The binder covers a broad, mostly helical surface of a tetratricopeptide repeat protein from Pseudomonas. That surface includes a tyrosine-rich patch, a hydrophobic patch bordered by basic side chains, and a glycine-rich loop.

Target sequence: MSKRYTTAEAKKWYEAAAEQGNLYAMLRLSNKDDLCSELGSCDGRSAGEWREQVLKLAHERAEKGDTEAMTVLFITKQGLKWLEKAAEAGDHIAQNTLAGVYKDGDGWFLVPGSRDKAVNKWYKLSAEGGYPRAMYLYANYLYTHGGKKEEMAYWLRKSVEGGYINAIGTYALSVAHIPDDLGYPQDLVQAYGLAYLLSKLEGGGIASEDGKEILPEIAEKMTEDQVKQGVAFAKDWEKTRPPLSYYVPIYGY

The starting design is an 89-residue minibinder: MTFEEILDLFVSYGTGTVDLEELGLTYSPSMPFFDPEEPERAVARLVREFLRNNPDLSDDDKAEFREAIEEYQDAFEPYAVFEFYDLLS

Predicted starting complex, target first:
């Protein structure tokens, strides 16, 4: 659940974390436009001072192999090479980001098809590294590039097991055979339970409305006892599985 | 889309008052492997596309947008914020 804070409240929170060496907090402070900097009257560090410090610290940590720091250097426009280095070092979030950046046109790819091969490689490595968001993105990439149905079905299921929100609805409909597109055995109880989980998401997300829309479609194929079993499935899921998440990369992309 | 519309979208998302269905961010049950963008990413994409397509914004409009970013940037991930400022430079 995302919470909004006032600018002053958020700044206080970031300052506490940045004093402990938190790169994310330093980045947030580096983007604030402070009137006190214009007047030369800052009581603490200015945005420009935070920007100098985050770059210095990120470089120091990146040289020691810190892949989060490498991502920060990429974010702050210090070069795509830093993201590539983070991905090559095995950071599965960086691998997912790199695949996305390549898909969107960054990088040099002179041989026809080499960009698509790189996108496929990095999504696959990120998915194999256990990042549920990348599992779904890789399954979707396979779908749009003529990949094998069995492999798409495998990665979609893995993403669902990790609780990736966007995978839940796709999987529920496929398992409900609305339509039968991936060859899963039909399991209306599981399909209903998963859609029920989506429908209960708080925070006003689109996924919650989507869950509410697909529940009656699945229920049309079910007995009343099966619906009760579906709700029970959802409650058991909450006890035994990771919380549902978008798995948004902390630095974005 | 006009400058006033994109600024209103940005501010509405920043204050938590945006109607995401009006943005067309609904899940389509008939589309396997549909990957709707998270609300933040969808808004960020629309803002980014607008700024790229309108490099000739007046200095006053750019300044107004920068003020909105300063106020509401915490609703967006760092990559998007850096990109917005870059596109407004």
């Amino acid at each position: 659940m995302s919470k909004r804070y006032t600018t002053a409240e958020a700044k206080k929170w970031y300052e506490a974390a940045a004093e402990q060496g938190n790169l994310y907090a330093m980045l947030r402070l580096s983007n604030k436009d402070d009137l006190c900097s214009e007047l030369g009257s800052c009581d603490g560090r200015s945005a420009g001072e935070w920007r100098e410090q985050v770059l210095k610290l990120a470089h120091e940590r990146a040289e020691k192999g810190d892949t989060e720091a490498m991502t920060v250097l990429f974010i702050t426009k210090q070069g795509l090479k830093w993201l590539e280095k983070a991905a090559e070092a095995g950071d599965h979030i960086a691998q997912n980001t790199l695949a996305g950046v390549y898909k969107d046109g960054d990088g040099w790819f002179l041989v026809p098809g080499s960009r698509d091969k790189a996108v496929n490689k990095w999504y696959k490595l990120s998915a194999e590294g256990g990042y549920p968001r990348a599992m779904y993105l890789y399954a979707n990439y396979l779908y749009t590039h003529g990949g094998k149905k069995e492999e798409m079905a495998y990665w979609l299921r893995k993403s669902v097991e990790g609780g990736y929100i966007n995978a839940i609805g796709t999987y529920a409909l496929s398992v409900a055979h609305i339509p039968d597109d991936l060859g899963y055995p039909q399991d209306l109880v599981q399909a209903y339970g998963l859609a029920y989980l989506l429908s209960k998401l708080e925070g006003g997300g689109i996924a919650s409305e989507d869950g509410k829309e697909i529940l009656p479609e699945i229920a049309e194929k079910m007995t009343e006892d099966q619906v009760k079993q579906g709700v029970a499935f959802a409650k058991d899921w909450e006890k035994t599985r990771p919380p549902l998440s978008y798995y948004v990369p902390i630095y974005g992309y | 889309m006009t400058f006033e519309e994109i600024l209103d979208l940005f501010v509405s998302y920043g204050t938590g008052t945006v109607d995401l269905e009006e943005l067309g961010l609904t899940y389509s049950p008939s589309m396997p492997f549909f990957d709707p963008e998270e609300p933040e990413r969808a808004v960020a994409r629309l803002v980014r596309e607008f700024l790229r397509n309108n490099p000739d914004l007046s200095d006053d409009d750019k300044a107004e947008f920068r003020e909105a970013i300063e106020e509401y940037q915490d609703a967006f991930e760092p990559y998007a914020v850096f990109e917005f400022y870059d596109l407004l430079s």

All structures and binding outcomes here are computed predictions, not laboratory measurements. Each candidate is made from the incumbent, the best design so far, and compared with it.

## Candidate 1

What does E77I do in the loop before the binder's fourth helix?

It is predicted to weaken binding, and the starting design stays. Glu77 rests against target Val248 and Gly252, whereas isoleucine only grazes target Pro249. The hydrophobic side chain apparently finds little to bury itself against.

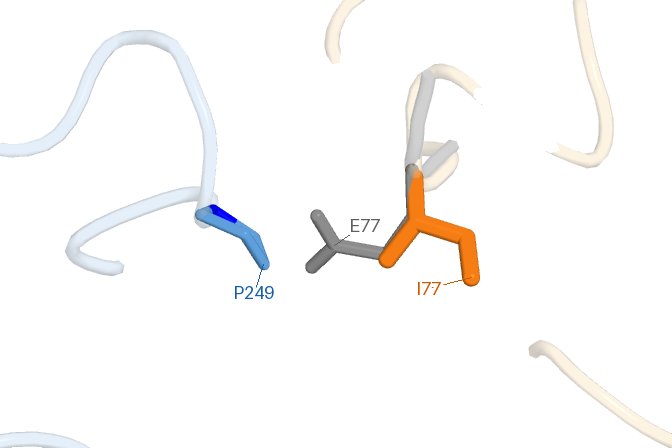
E77I near target Pro249, with the old binder overlaid on the new pose, the old side chain gray, the new orange and the target blue. Here and below, any dashes link polar atoms that lie close in one sampled model; the discussion ignores those that don't recur across predictions.

## Candidate 2

How does F82Y, which adds a hydroxyl in helix 4, fare?

The candidate is expected to be a stronger binder and becomes the incumbent. As the binder repositions, the ring keeps target Leu27 and Thr76 and trades Asn31 and Ile75 for Arg51 and Lys77. A ring with a polar tip plausibly suits this hydrophobic patch and its basic rim.

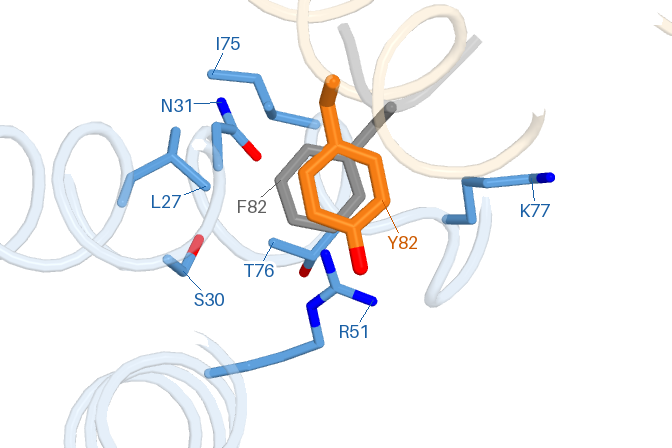
F82Y among target Leu27, Asn31, Arg51, Ile75, Thr76 and Lys77.

## Candidate 3

What follows from the loop replacements P29L and E77V, with R41M in helix 2?

Binding is predicted to weaken, so none is kept. Binder Leu29 finds target Leu173 and Ile214, but two salt bridges disappear: binder Arg41 to target Asp104, and binder Glu77, in the incumbent's pose, to target Arg133. Those losses may outweigh the new hydrophobic contact.

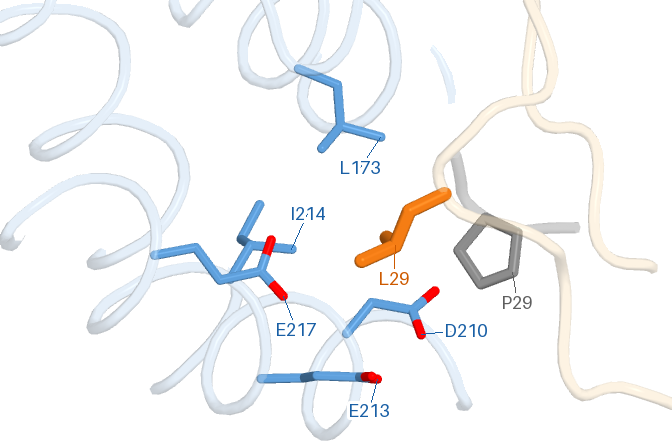
P29L beside target Leu173, Asp210, Glu213 and Ile214.

## Candidate 4

How do F34Y in strand 2, E37F in the following loop and Y82E act together?

They are predicted to weaken binding greatly and are dropped. Binder Tyr34 preserves a backbone hydrogen bond to target Tyr136, but Phe37 cannot keep the salt bridge to target Arg133. Binder Glu82 pairs with target Arg51 while giving up the ring's contacts with Leu27, Thr76 and Lys77. Either loss could matter.

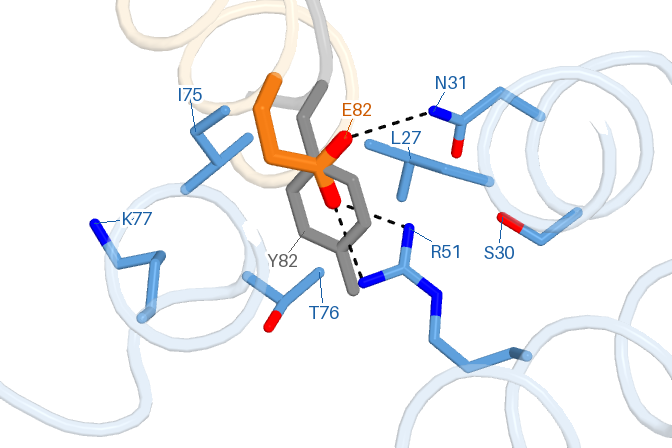
Y82E with target Leu27, Asn31, Arg51 and Ile75.

## Candidate 5

What happens with F33Y in strand 2, plus Y79L and Y82H in helix 4?

A far weaker binder is expected, and the incumbent stands. In the incumbent, Phe33 nestles among target Tyr136, Tyr143, Met152 and Leu156, while Tyr79 and Tyr82 cover the hydrophobic patch. The candidate cannot be placed reliably, perhaps because both aromatic footholds change at once.

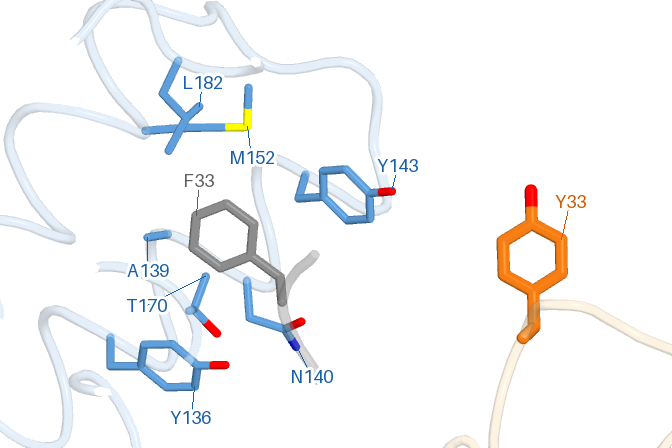
F33Y, with the variant overlaid on the earlier pose, among target Tyr136, Tyr143, Met152 and Leu182.

## Candidate 6

What comes of P32L in strand 2, with P78A and E83D in helix 4?

The trio is predicted to strengthen binding and is carried forward. Binder Asp83 forms a salt bridge with target Lys77 that glutamate did not, while Leu32 and Ala78 touch the target less than the prolines did. The binder also resettles, its Tyr13 and Gly14 making backbone hydrogen bonds with target Gly205 and Gly204. No single replacement can be credited.

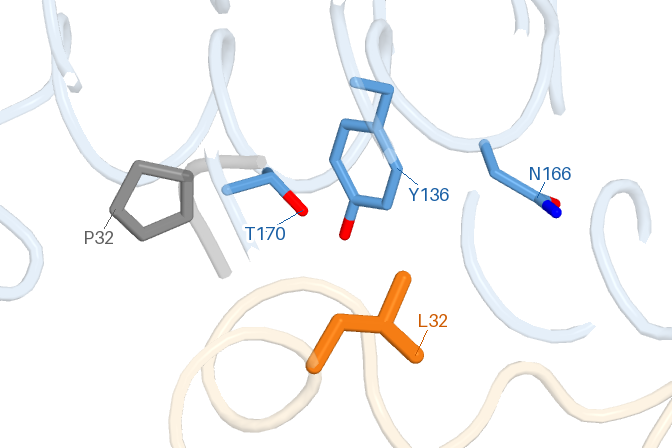
P32L near target Tyr136, Asn166 and Thr170, with the old binder overlaid on the new pose.

## Candidate 7

Does A75S, in helix 3, make a difference?

Yes, it is predicted to weaken binding, so alanine stays. Both side chains brush target Val248, and serine also skims Gly204. Binder Glu38 leaves target Tyr136, but these small changes offer no clear explanation.

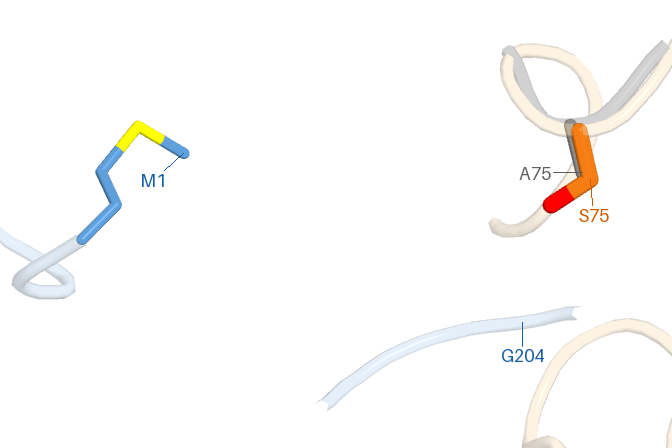
A75S near target Met1 and Gly204.

## Candidate 8

What if the reversion L32P accompanies E40K and E49D in helix 2?

This candidate is expected to be a weaker binder and is set aside. Binder Pro32 regains target Tyr143, but the backbone bonds to the glycine-rich loop vanish. Binder Lys40 puts a positive charge beside target Arg133, where Glu40 made a salt bridge, so repulsion may contribute. Binder position 49 stays off the interface.

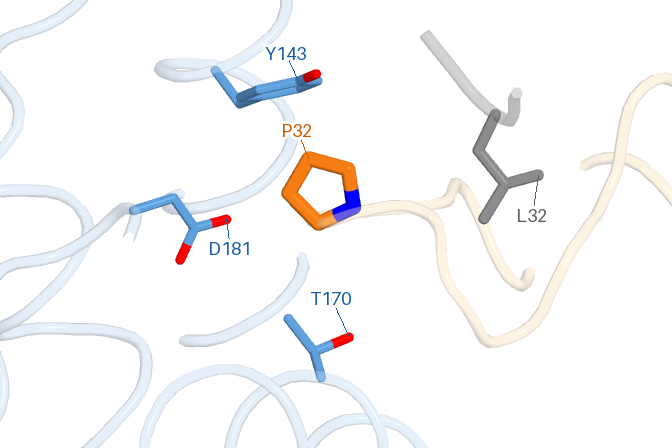
L32P with target Tyr143, Thr170 and Asp181, the old binder overlaid on the new pose.

## Candidate 9

How does the design respond to T15Y in helix 1?

Predicted binding weakens sharply, and threonine is retained. Either residue makes only glancing contact with target Gly203 and Gly204, so the contacts leave this result unexplained.

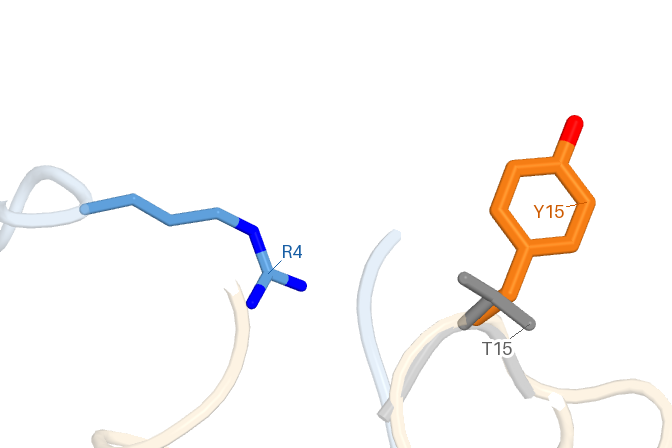
T15Y near target Arg4.

## Candidate 10

What is the effect of Y27R in strand 1?

Binding is predicted to stay about the same, and the incumbent remains. Binder Tyr27 has no lasting partner here, whereas arginine hydrogen-bonds to target Thr170, lies against Leu173 and pairs with Asp210. Losses elsewhere, including binder Glu38's hydrogen bond to target Tyr164, may cancel these gains.

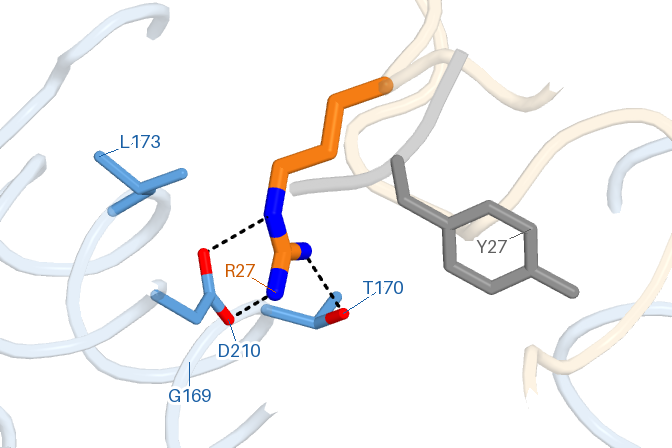
Y27R beside target Thr170, Leu173 and Asp210, with the old binder overlaid on the new pose.

## Candidate 11

How does Y79F, which removes a hydroxyl in helix 4, fare?

It is expected to give a much weaker binder and is not kept. Binder Tyr79 contacts target Phe74, Ile75 and Val101, while phenylalanine retains only Phe74. The hydroxyl may help seat the ring across the patch.

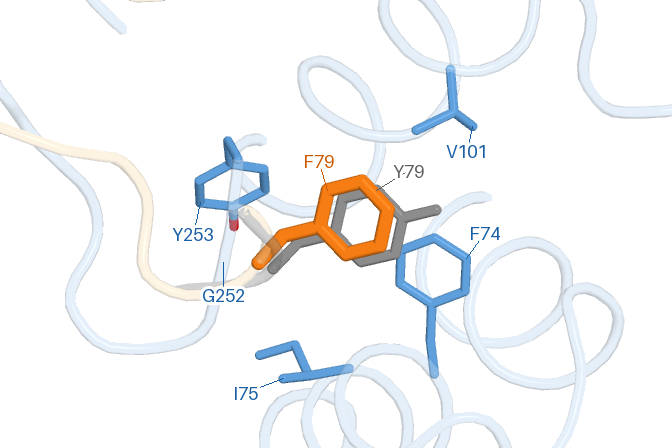
Y79F among target Phe74, Ile75, Val101 and Tyr253.

## Candidate 12

What do P29H in a loop, F34M in strand 2 and Y85T in helix 4 produce?

Together they are predicted to weaken binding substantially, and all are discarded. Binder His29 and Met34 add only faint contacts, and Thr85 scarcely reaches target Asn31, against which tyrosine rested. Binder Gly14 also loses its backbone bond to target Gly204. Exchanging firm contacts for marginal ones is a plausible cause.

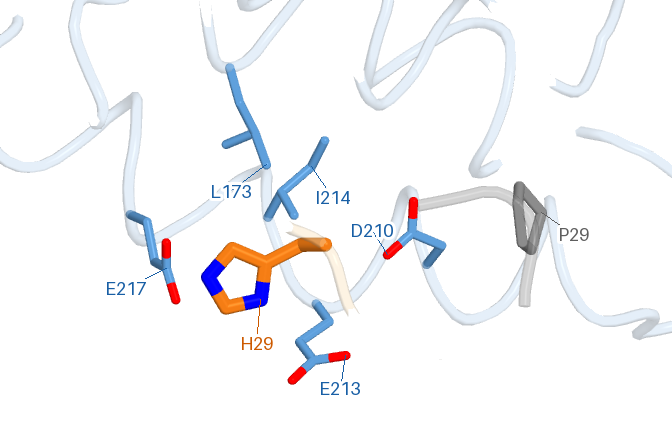
P29H near target Leu173, Glu213 and Glu217, with the old binder overlaid on the new pose.

## Candidate 13

Where do T15S in helix 1, Q73N in helix 3 and the loop replacement E77R lead?

The result is expected to be a weaker binder, leaving the incumbent in place. Binder Arg77 pairs with target Asp104 instead of Arg133, and the shorter Asn73 hardly reaches target Arg28. Binder Ser15 remains peripheral, but the binder moves and loses its backbone bonds to the glycine-rich loop, which may contribute.

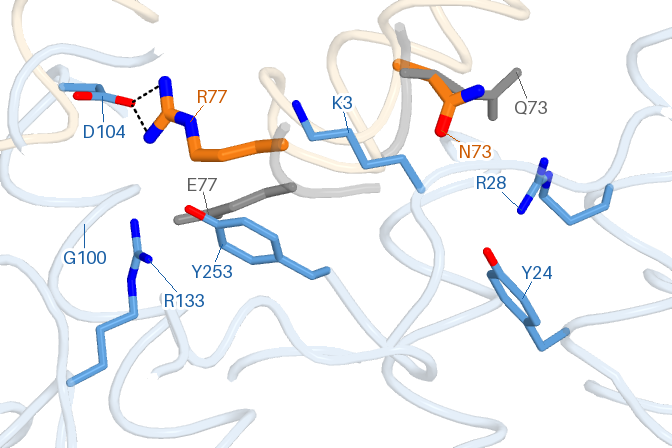
E77R and Q73N with target Arg28, Asp104, Arg133 and Tyr253.

## Candidate 14

What does Y82V do in helix 4?

Valine is predicted to weaken binding, so tyrosine stays. Binder Tyr82 now hydrogen-bonds to target Arg51 and touches Asn31, Ile75, Thr76 and Lys77. Valine keeps only Ile75 and seems too short to span the site.

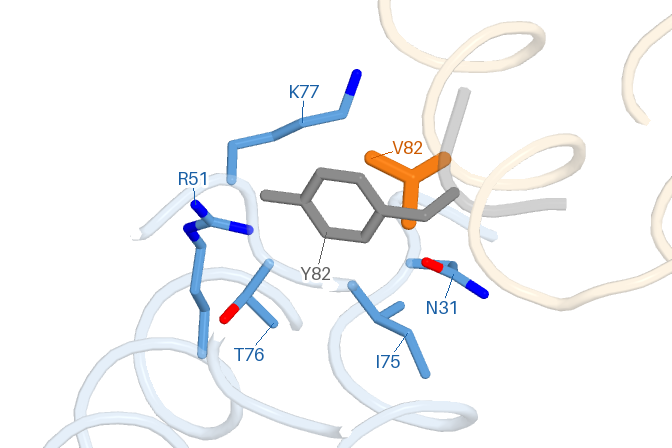
Y82V among target Asn31, Arg51, Ile75, Thr76 and Lys77.

## Candidate 15

How do F34Y, Q73S and the reversion Y82F combine?

Binding is predicted to weaken markedly, and none is adopted. Binder Tyr34 and Ser73 make backbone hydrogen bonds to target Tyr136 and Arg28, but binder Phe82 lacks the hydroxyl for bonding to target Arg51. The backbone bonds to the glycine-rich loop also break as the binder moves. Both losses may count.

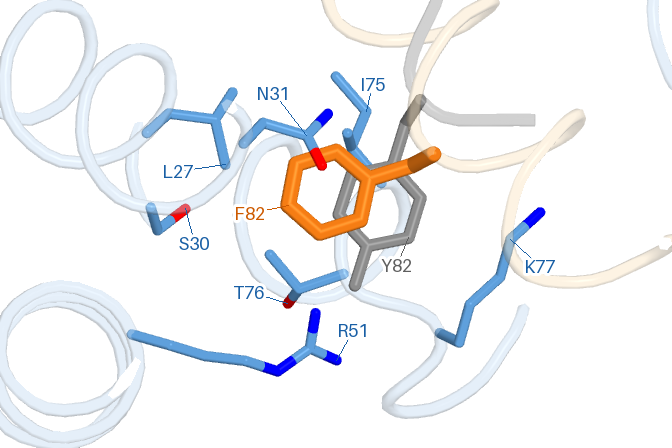
Y82F with target Leu27, Asn31, Arg51, Ile75 and Thr76.

## Candidate 16

What results from S30G in a loop, R52A in helix 2 and A75E in helix 3?

This candidate is expected to be a stronger binder, and all three are kept. Binder Glu75 settles against target Gly204, whereas alanine only brushed Val248, and binder position 52 stays off the interface. Binder Gly30 makes little contact itself, but its neighbours Ser28, Pro29 and Met31 now engage target Tyr143. Glycine's flexibility may allow this, though no replacement is tested alone.

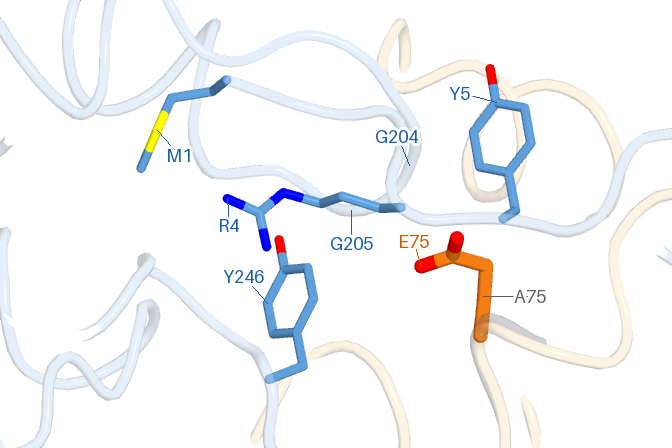
A75E near target Arg4, Gly204, Gly205 and Tyr246.

## The resulting design

Candidate 16 is the best overall. It has a confidently modelled interface and is expected to be a far stronger binder than the starting design. It carries S30G, P32L, R52A, A75E, P78A, F82Y and E83D.

Final sequence: MTFEEILDLFVSYGTGTVDLEELGLTYSPGMLFFDPEEPERAVARLVREFLANNPDLSDDDKAEFREAIEEYQDEFEAYAVYDFYDLLS

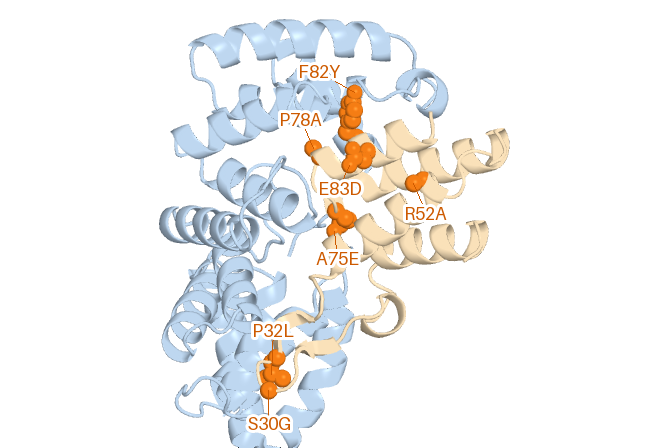
The final complex, with the target pale blue, the binder pale orange and side chains that differ from the start as orange spheres.

## What this target wants

The predictions most clearly favor tyrosines at binder positions 79 and 82, covering the patch around target Ile75 and reaching Arg51. Phenylalanine does worse at both, as does valine at 82. Binder Phe33 fills the site between target Tyr136 and Tyr143, flanked by binder Met31, Leu32 and Phe34, though its contribution is never isolated.

The favored design also matches charges: binder Glu40 and Glu77 with target Arg133, binder Asp83 with target Lys77, and binder Arg41 with target Asp104. Its Tyr13 and Gly14 hold the target's glycine-rich loop through backbone hydrogen bonds.

The predictions argue against losing those backbone bonds or removing the acids facing target Arg133, although that evidence comes from combined replacements. Single replacements also disfavor tyrosine at binder position 15, serine at 75 and isoleucine at 77.